# A minibinder interface with an Imm45 family immunity protein

The binder covers a patch of strands and loops on an Imm45 family immunity protein from Herbaspirillum. This surface combines hydrophobic side chains, exposed backbone and several charged residues, and it extends to the target's C-terminal tail. All structures and binding outcomes described here are computed predictions, and none has been measured.

Target sequence: MDSDSHEKSLMSWQKLLTADLEEIAAGSVFRVKAQWPYEEFVDLMLVYLPGENTLHALIVCTGMKAGRVLVKLPLASDCGGRAISKDWIVENWNEWIYPDSLIADVLVTRRYEVSF

Starting binder sequence: MKKEPLSERGGRPDAALASDDSIFFFFRDGDNYLVYRKKLNDDDDDDLFEVEIVPADLIKSFIEKYIYR

Predicted starting complex, target first:
């Protein structure tokens, strides 16, 4: 009897590769499976952070680098509405985001909401 | 509001949220949350967060009133 079906704070992680999304909105979080012997997961939040030739960035949420900008994403990633293209980030994940990760293991959630 | 480096806490936050101008990290500490806030900008020299202690029973109200307001 541990169902929490009525709580909106439950995180709903999906595999990025197969998620039923065309766009990934700012505020979404990617969970990256780290390779042994490092941390099991690294969480990265997508934020709207306009720069000279960029509109979005990924912020590290976990570990000693939490709060730091991992990468500023190129304009080609943008699809308007403070969101990035899912196809773009899937195709460019290893080049731009995390070369040592397997795209099939990357999870995404709409919001990194607390489970209270 | 005191500013503290997040690197000294380490670990995985229990939640992270972004508003239009800030990112927030939440760490459960007993009956409270430690809420770390940093303005979103390109200032890589500033690893300091504003820190607030919020009772866990009030965290949802805090999020609605001050983050998603």
């Amino acid at each position: 009897m541990d169902s929490d079906s009525h709580e909106k704070s439950l995180m709903s992680w999906q595999k990025l590769l197969t998620a039923d999304l065309e766009e990934i909105a700012a505020g979404s979080v990617f969970r990256v499976k780290a390779q042994w012997p490092y941390e099991e997961f690294v969480d990265l939040m997508l934020v709207y952070l306009p720069g000279e030739n960029t509109l979005h960035a990924l912020i590290v949420c976990t570990g000693m680098k939490a709060g730091r900008v991992l990468v500023k994403l190129p304009l080609a990633s943008d699809c308007g509405g403070r969101a990035i293209s899912k196809d773009w980030i899937v195709e460019n994940w290893n080049e731009w985001i995390y070369p040592d990760s397997l795209i099939a293991d990357v999870l995404v959630t709409r919001r990194y909401e607390v489970s209270f | 509001m005191k500013k503290e480096p997040l690197s000294e806490r380490g670990g995985r936050p229990d939640a992270a949220l972004a508003s239009d101008d800030s990112i927030f990290f939440f760490f459960r500490d007993g009956d409270n949350y430690l809420v770390y806030r940093k303005k979103l900008n390109d200032d890589d020299d500033d690893d300091l967060f504003e820190v607030e202690i919020v009772p866990a029973d009030l965290i949802k109200s805090f999020i609605e009133k001050y983050i998603y307001r």

In the starting model, binder Ile23, Phe25 and Leu40 lie across target Met45, Val47, Ile59 and Cys61. Binder Tyr33, Ile59, Lys60 and Ile63 gather around the target's terminal Phe116, and binder Arg12 forms a salt bridge with target Asp43. Every edit is made in the binder, and each mutant is compared with the parent sequence, meaning the best design at that point.

## The strands and the hydrophobic patch

Changing Ile23 to Val is predicted to leave the stability of the complex about the same. In strand 3, isoleucine reaches both Met45 and Ile59 of the target, whereas valine, one carbon smaller, reaches only Met45. The contact with target Ile59 appears dispensable, but the edit offers no advantage and is not kept.

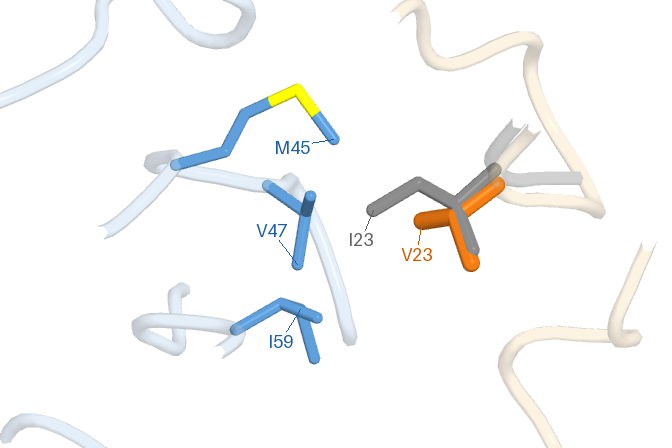
Ile23 to Val is shown with the old side chain in gray, the new one in orange, and target Met45, Val47 and Ile59 in blue. Dashes in these pictures mark polar contacts in a single prediction; the discussion ignores those that don't recur across predictions.

The Lys38 to Val mutant also has little predicted effect. Lysine in strand 4 donates a hydrogen bond to the backbone of target Gly67, and valine replaces this with a nonpolar contact. Elsewhere, binder Arg12 loses its salt bridge and binder Phe49 leaves target Gly67. These changes may be minor or may offset one another, and the parent sequence stands.

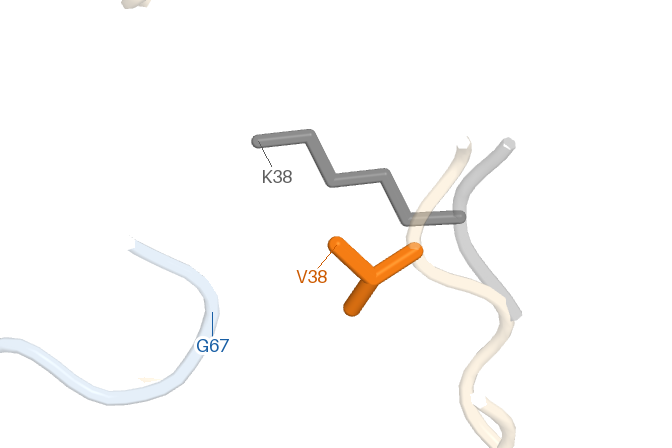
Binder Lys38 to Val is shown beside target Gly67.

Ala18 to Leu is predicted to stabilize the complex strongly. Alanine in strand 2 only grazes target Met45 and Val47, while leucine settles against target Ala26, Gly27 and Val47. The larger side chain probably fills an underused hydrophobic space. Along the same strand, binder Asp14 gains a backbone hydrogen bond with target Val114 and binder Ala15 shifts toward target Glu113, although binder Arg12 loses its bond to the backbone of target Phe41. This mutant becomes the parent sequence.

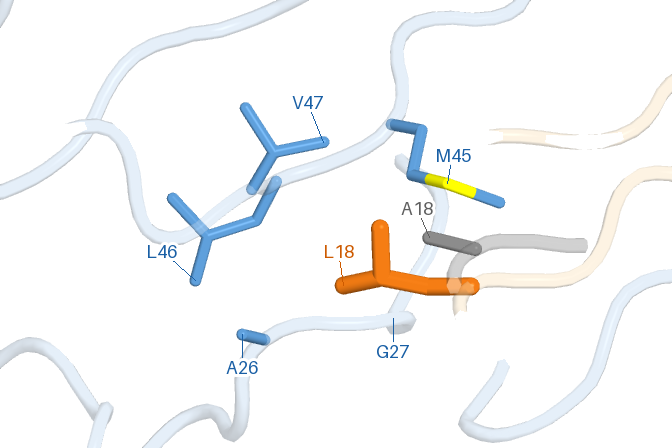
Ala18 to Leu is shown among target Ala26, Gly27, Met45, Leu46 and Val47.

For Leu40 to Trp, the prediction is a strongly destabilized complex. The loop leucine rests on target Val47, and tryptophan keeps that contact while also reaching target Ile59. No lost contact accounts for the result, though the bulky indole may be hard to accommodate here. Leu40 is retained.

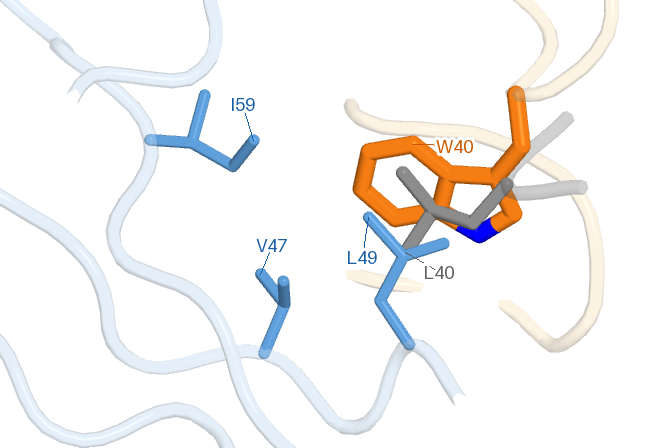
Leu40 to Trp is shown with target Val47, Leu49 and Ile59.

Together, Ala15 to Arg and Ile23 to Phe are predicted to destabilize the complex greatly. In the parent sequence, Ala15 touches target Glu113 and Ile23 lies against target Met45 and Ile59. The mutant cannot be placed reliably on the target, so its contacts are unknown. A long cation in strand 2 or a rigid ring in strand 3 could disturb the fit, but their effects cannot be separated and both are dropped.

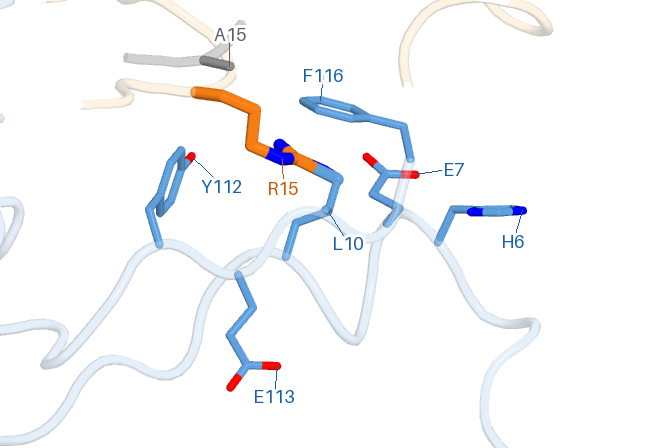
Ala15 to Arg is shown with target His6, Glu7, Leu10, Tyr112, Glu113 and Phe116.

Shortening Leu17 to Ala is predicted to destabilize the complex. Leucine makes only a glancing contact with target Met45, and alanine has no lasting contact. The backbone bond between binder Asp14 and target Val114 also disappears, as does the contact of binder Leu18 with target Gly27. Leu17 may therefore help hold strand 2 in position, and it stays.

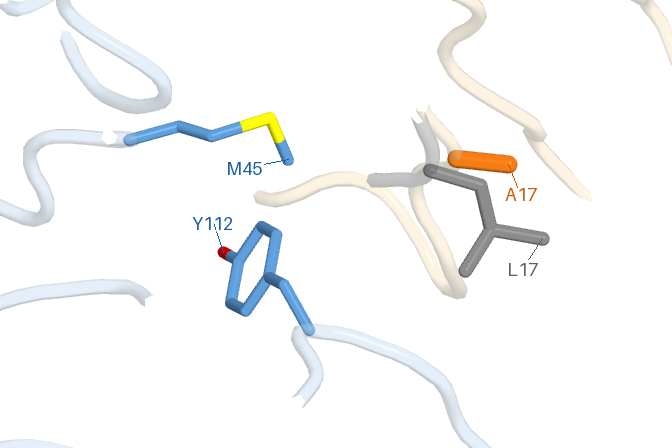
Leu17 to Ala is shown near target Met45 and Tyr112.

## The acidic loop, strand 2 and the binder's C-terminal region

Asp46 to Ser is predicted to stabilize the complex. The aspartate, part of a run of acidic loop residues, has no persistent partner on the target, and serine only brushes target Gly67 and Arg68. The new contacts come mostly from its neighbours: binder Asp42 meets target Pro50, binder Asp45 meets target Val69, and binder Asp47 meets target Gly67. A small, neutral, polar residue may favor a loop shape that lies closer to the target. The edit is carried forward alongside Leu18.

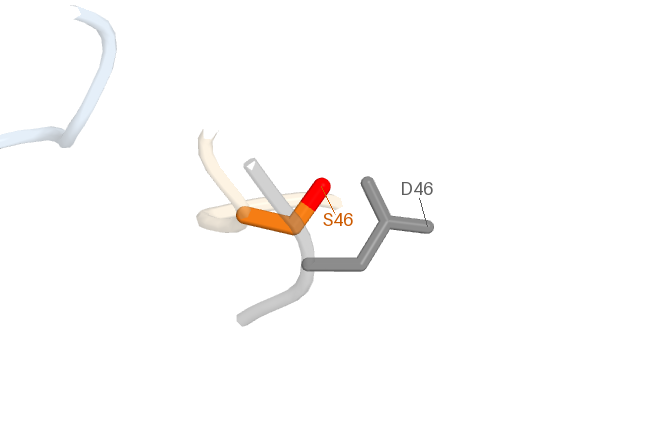
Asp46 to Ser is shown with no target residue near enough to draw.

A mutant combining Leu18 to Arg with Arg69 to Gln is predicted to destabilize the complex severely. In the parent sequence, Leu18 nestles among target Ala26, Gly27, Met45 and Val47, while the terminal Arg69 has no regular contact. The mutant yields no dependable binding geometry. Placing a charge in that hydrophobic site is a plausible cause, although neither edit is tested alone. Both are discarded.

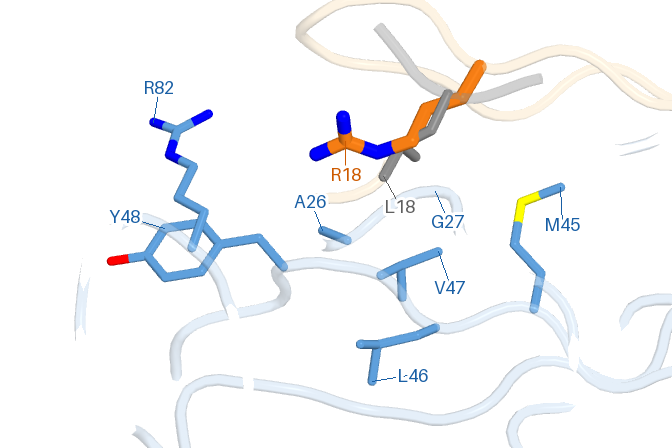
Leu18 to Arg is shown with target Ala26, Gly27, Met45, Leu46, Val47, Tyr48 and Arg82.

Predicted stability is essentially unchanged by Asp42 to Met. The loop aspartate contacts target Pro50 and Gly51 and engages target Lys72 through both a salt bridge and a backbone hydrogen bond. Methionine preserves only the Gly51 contact and the backbone bond, which suggests that the charge at this position adds little. The parent sequence keeps Asp42.

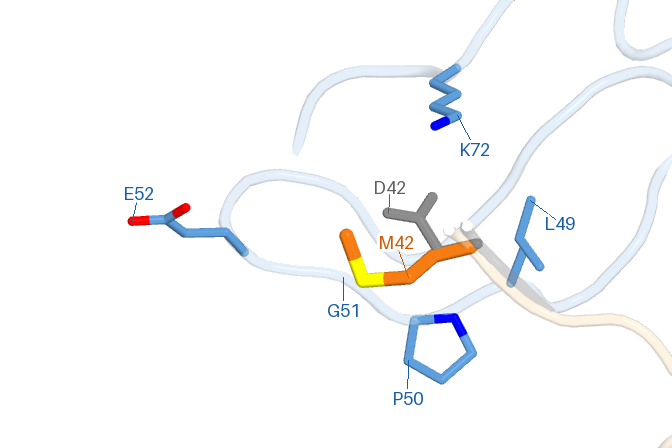
Asp42 to Met is shown beside target Leu49, Pro50, Gly51, Glu52 and Lys72.

Pairing Phe62 to Tyr with Tyr68 to Leu is predicted neither to stabilize nor to destabilize the complex appreciably. Position 62, in the binder's helix, does not engage the target with either ring. Leucine at position 68 gives up the hydrogen bond that tyrosine makes to target Arg111, so that bond seems to matter little. Neither edit is adopted.

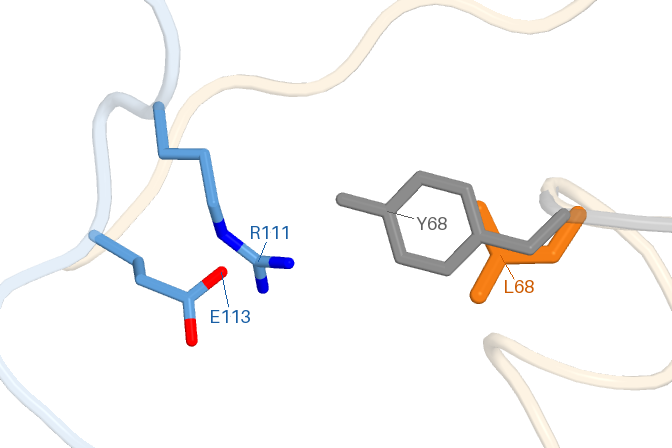
Tyr68 to Leu is shown with target Arg111 and Glu113.

With Ala15 to Met, the complex is predicted to be about as stable as before. Alanine in strand 2 already touches target Glu113 and Phe116, and methionine adds target Val114. Meanwhile, binder Phe26 parts from target Phe116, binder Asp42 from target Pro50, and binder Tyr68 from target Arg111. There appears to be room for a longer flexible side chain but no net benefit, and Ala15 remains.

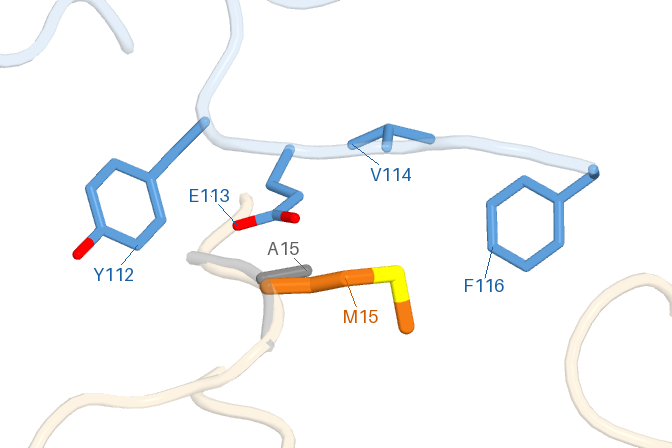
Ala15 to Met is shown along target Tyr112, Glu113, Val114 and Phe116.

## Strand 5 and the loop leading into it

The combination of Phe49 to Tyr and Ser61 to Asp is predicted to stabilize the complex. Phenylalanine in strand 5 lies against target Gly67, and tyrosine keeps this contact while adding a hydrogen bond to the glycine's backbone. Binder Asp45 also gains a backbone bond with target Val69, while binder Ser7 and Pro13 lose their respective contacts with target Met64 and Tyr112. Helix position 61 has no consistent target contact before or after. The tyrosine hydroxyl is thus the more visible explanation, but a contribution from Asp61 cannot be excluded. Both edits enter the parent sequence.

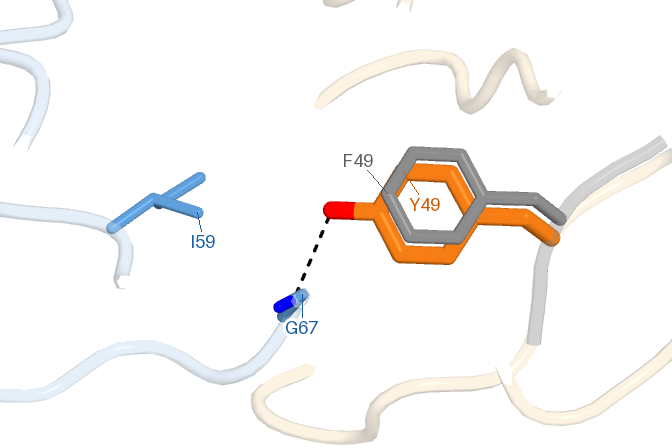
Phe49 to Tyr is shown with target Ile59 and Gly67.

Changing Asp44 to Thr is predicted to destabilize the complex sharply. Aspartate only skims target Val69, whereas threonine leans on target Leu49. Binder Asp45 gains a backbone hydrogen bond to target Arg68, but binder Leu40 leaves target Val47, and binder Asp42 loses both its contact with target Gly51 and its backbone bond to target Lys72. The beta-branched threonine may reshape the loop at the expense of these interactions. The edit is rejected.

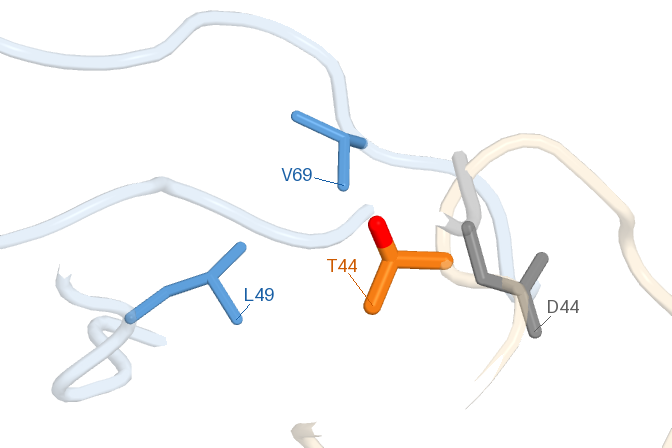
Asp44 to Thr is shown with target Leu49 and Val69.

Leu48 to Val makes no clear difference to predicted stability. Neither side chain at this strand 5 position stays in contact with the target. Binder Arg12 loses its hydrogen bond to the backbone of target Phe41, a bond that comes and goes among these models, at no evident cost. The parent sequence is unchanged.

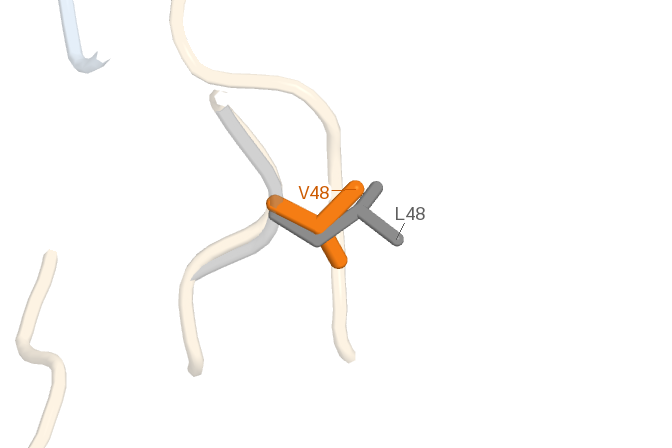
Leu48 to Val is shown without target residues, as none lies close by.

The mutant carrying Asp42 to Pro and Tyr68 to Leu is predicted to be roughly neutral for stability. Proline gives up the salt bridge to target Lys72 but keeps the backbone bond to it, and spreads its contacts from target Gly51 to Leu49 and Pro50. Leucine removes a marginal contact with target Arg111, and the backbone bond between binder Asp45 and target Val69 is also lost. As with methionine, position 42 seems to tolerate a new side chain while its backbone stays engaged. Neither edit is kept.

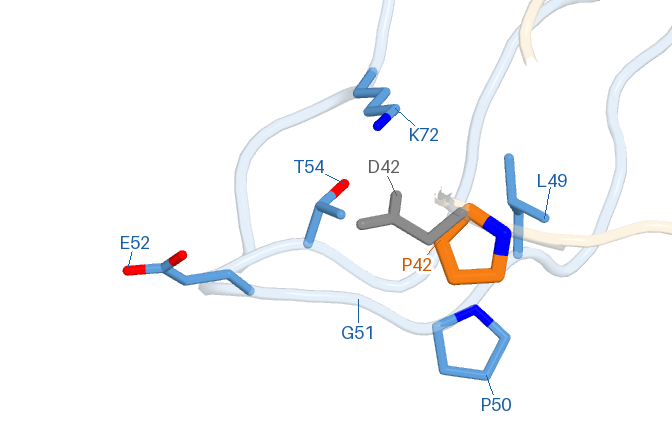
Asp42 to Pro is shown with target Leu49, Pro50, Gly51, Glu52, Thr54 and Lys72.

Ser46 to Ala is predicted to destabilize the complex by a wide margin. Serine lightly touches target Gly67 and Arg68, alanine only Gly67, and binder Asp45 loses its backbone bond with target Val69. The preceding mutant loses that bond without penalty, so the contacts do not fully explain the result. Because serine outperforms both aspartate and alanine, removing a charge is probably not its only merit, and its hydroxyl may support the loop's shape. Ser46 stays.

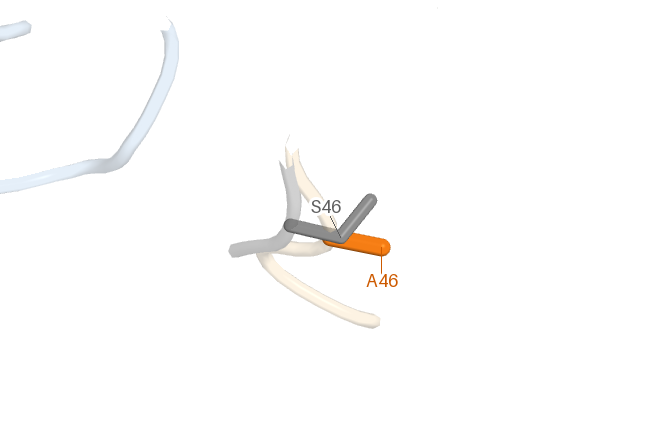
Ser46 to Ala is shown with no target residue within drawing range.

## Backbone pairing at strand 2 and the acidic loop

Ala16 to Trp together with Asp45 to Gln is predicted to destabilize the complex strongly. In the parent sequence, Ala16 pairs backbone to backbone with target Tyr112, and Asp45 does the same with target Val69 while forming a salt bridge with target Lys72. Both backbone bonds vanish in the mutant. Tryptophan spreads over target Asp43, Cys61, Thr62 and Tyr112, and glutamine has only a hydrogen bond to target Lys72. Binder Arg12 also loses its links to target Phe41 and Asp43, perhaps displaced by the indole. New packing elsewhere apparently fails to compensate. Either edit could be responsible, and neither is carried forward.

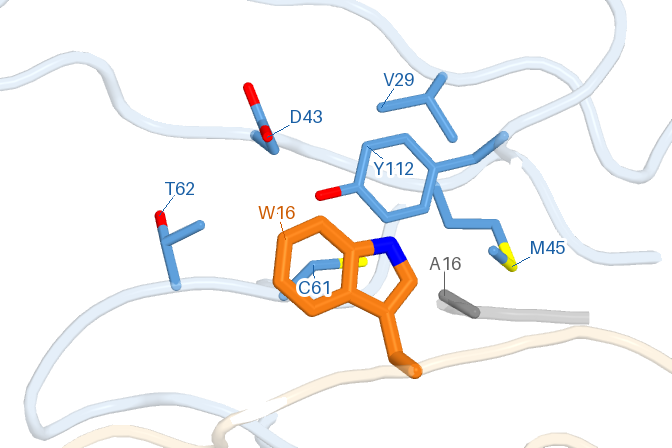
Ala16 to Trp is shown among target Val29, Asp43, Met45, Cys61, Thr62 and Tyr112.

## The interface as a whole

The best design carries Ala18 to Leu, Asp46 to Ser, Phe49 to Tyr and Ser61 to Asp. It is predicted to form a far more stable complex than the starting binder, and its interface is modelled with confidence.

Final binder sequence: MKKEPLSERGGRPDAALLSDDSIFFFFRDGDNYLVYRKKLNDDDDSDLYEVEIVPADLIKDFIEKYIYR

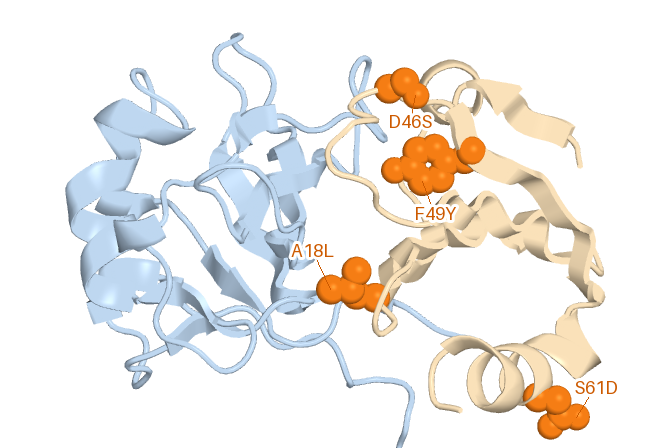
The whole final complex is shown with the target in pale blue, the binder in pale orange, and side chains that differ from the start as orange spheres.

The predictions favor medium-sized aliphatic side chains over the target's hydrophobic patch. Binder position 18 is the clearest case, with leucine against target Ala26, Gly27 and Val47. It is supported by leucine at binder positions 17 and 40 and by isoleucine or valine at 23. In the model, binder Asp14 and Ala16 pair with the backbone of the target's tail, while binder Phe26, Tyr33, Ile59, Lys60 and Ile63 surround target Phe116, although no edit tests that cluster.

In the binder's acidic loop, the predictions favor aspartate at 44 and serine at 46, while position 42 accepts varied side chains that preserve its backbone bond to target Lys72. Tyrosine at binder position 49, tested only together with Asp61, offers both a ring and a hydrogen bond to target Gly67.

The edits to avoid are tryptophan at 40, threonine at 44, and alanine at 17 or 46. Arginine at 15 or 18, phenylalanine at 23, tryptophan at 16 and glutamine at 45 also warrant caution, though each appears only in a paired edit. Overall, the predictions favor filling available hydrophobic space while preserving the fit of the binder's strands and loop, and added contact alone is a poor guide to predicted stability.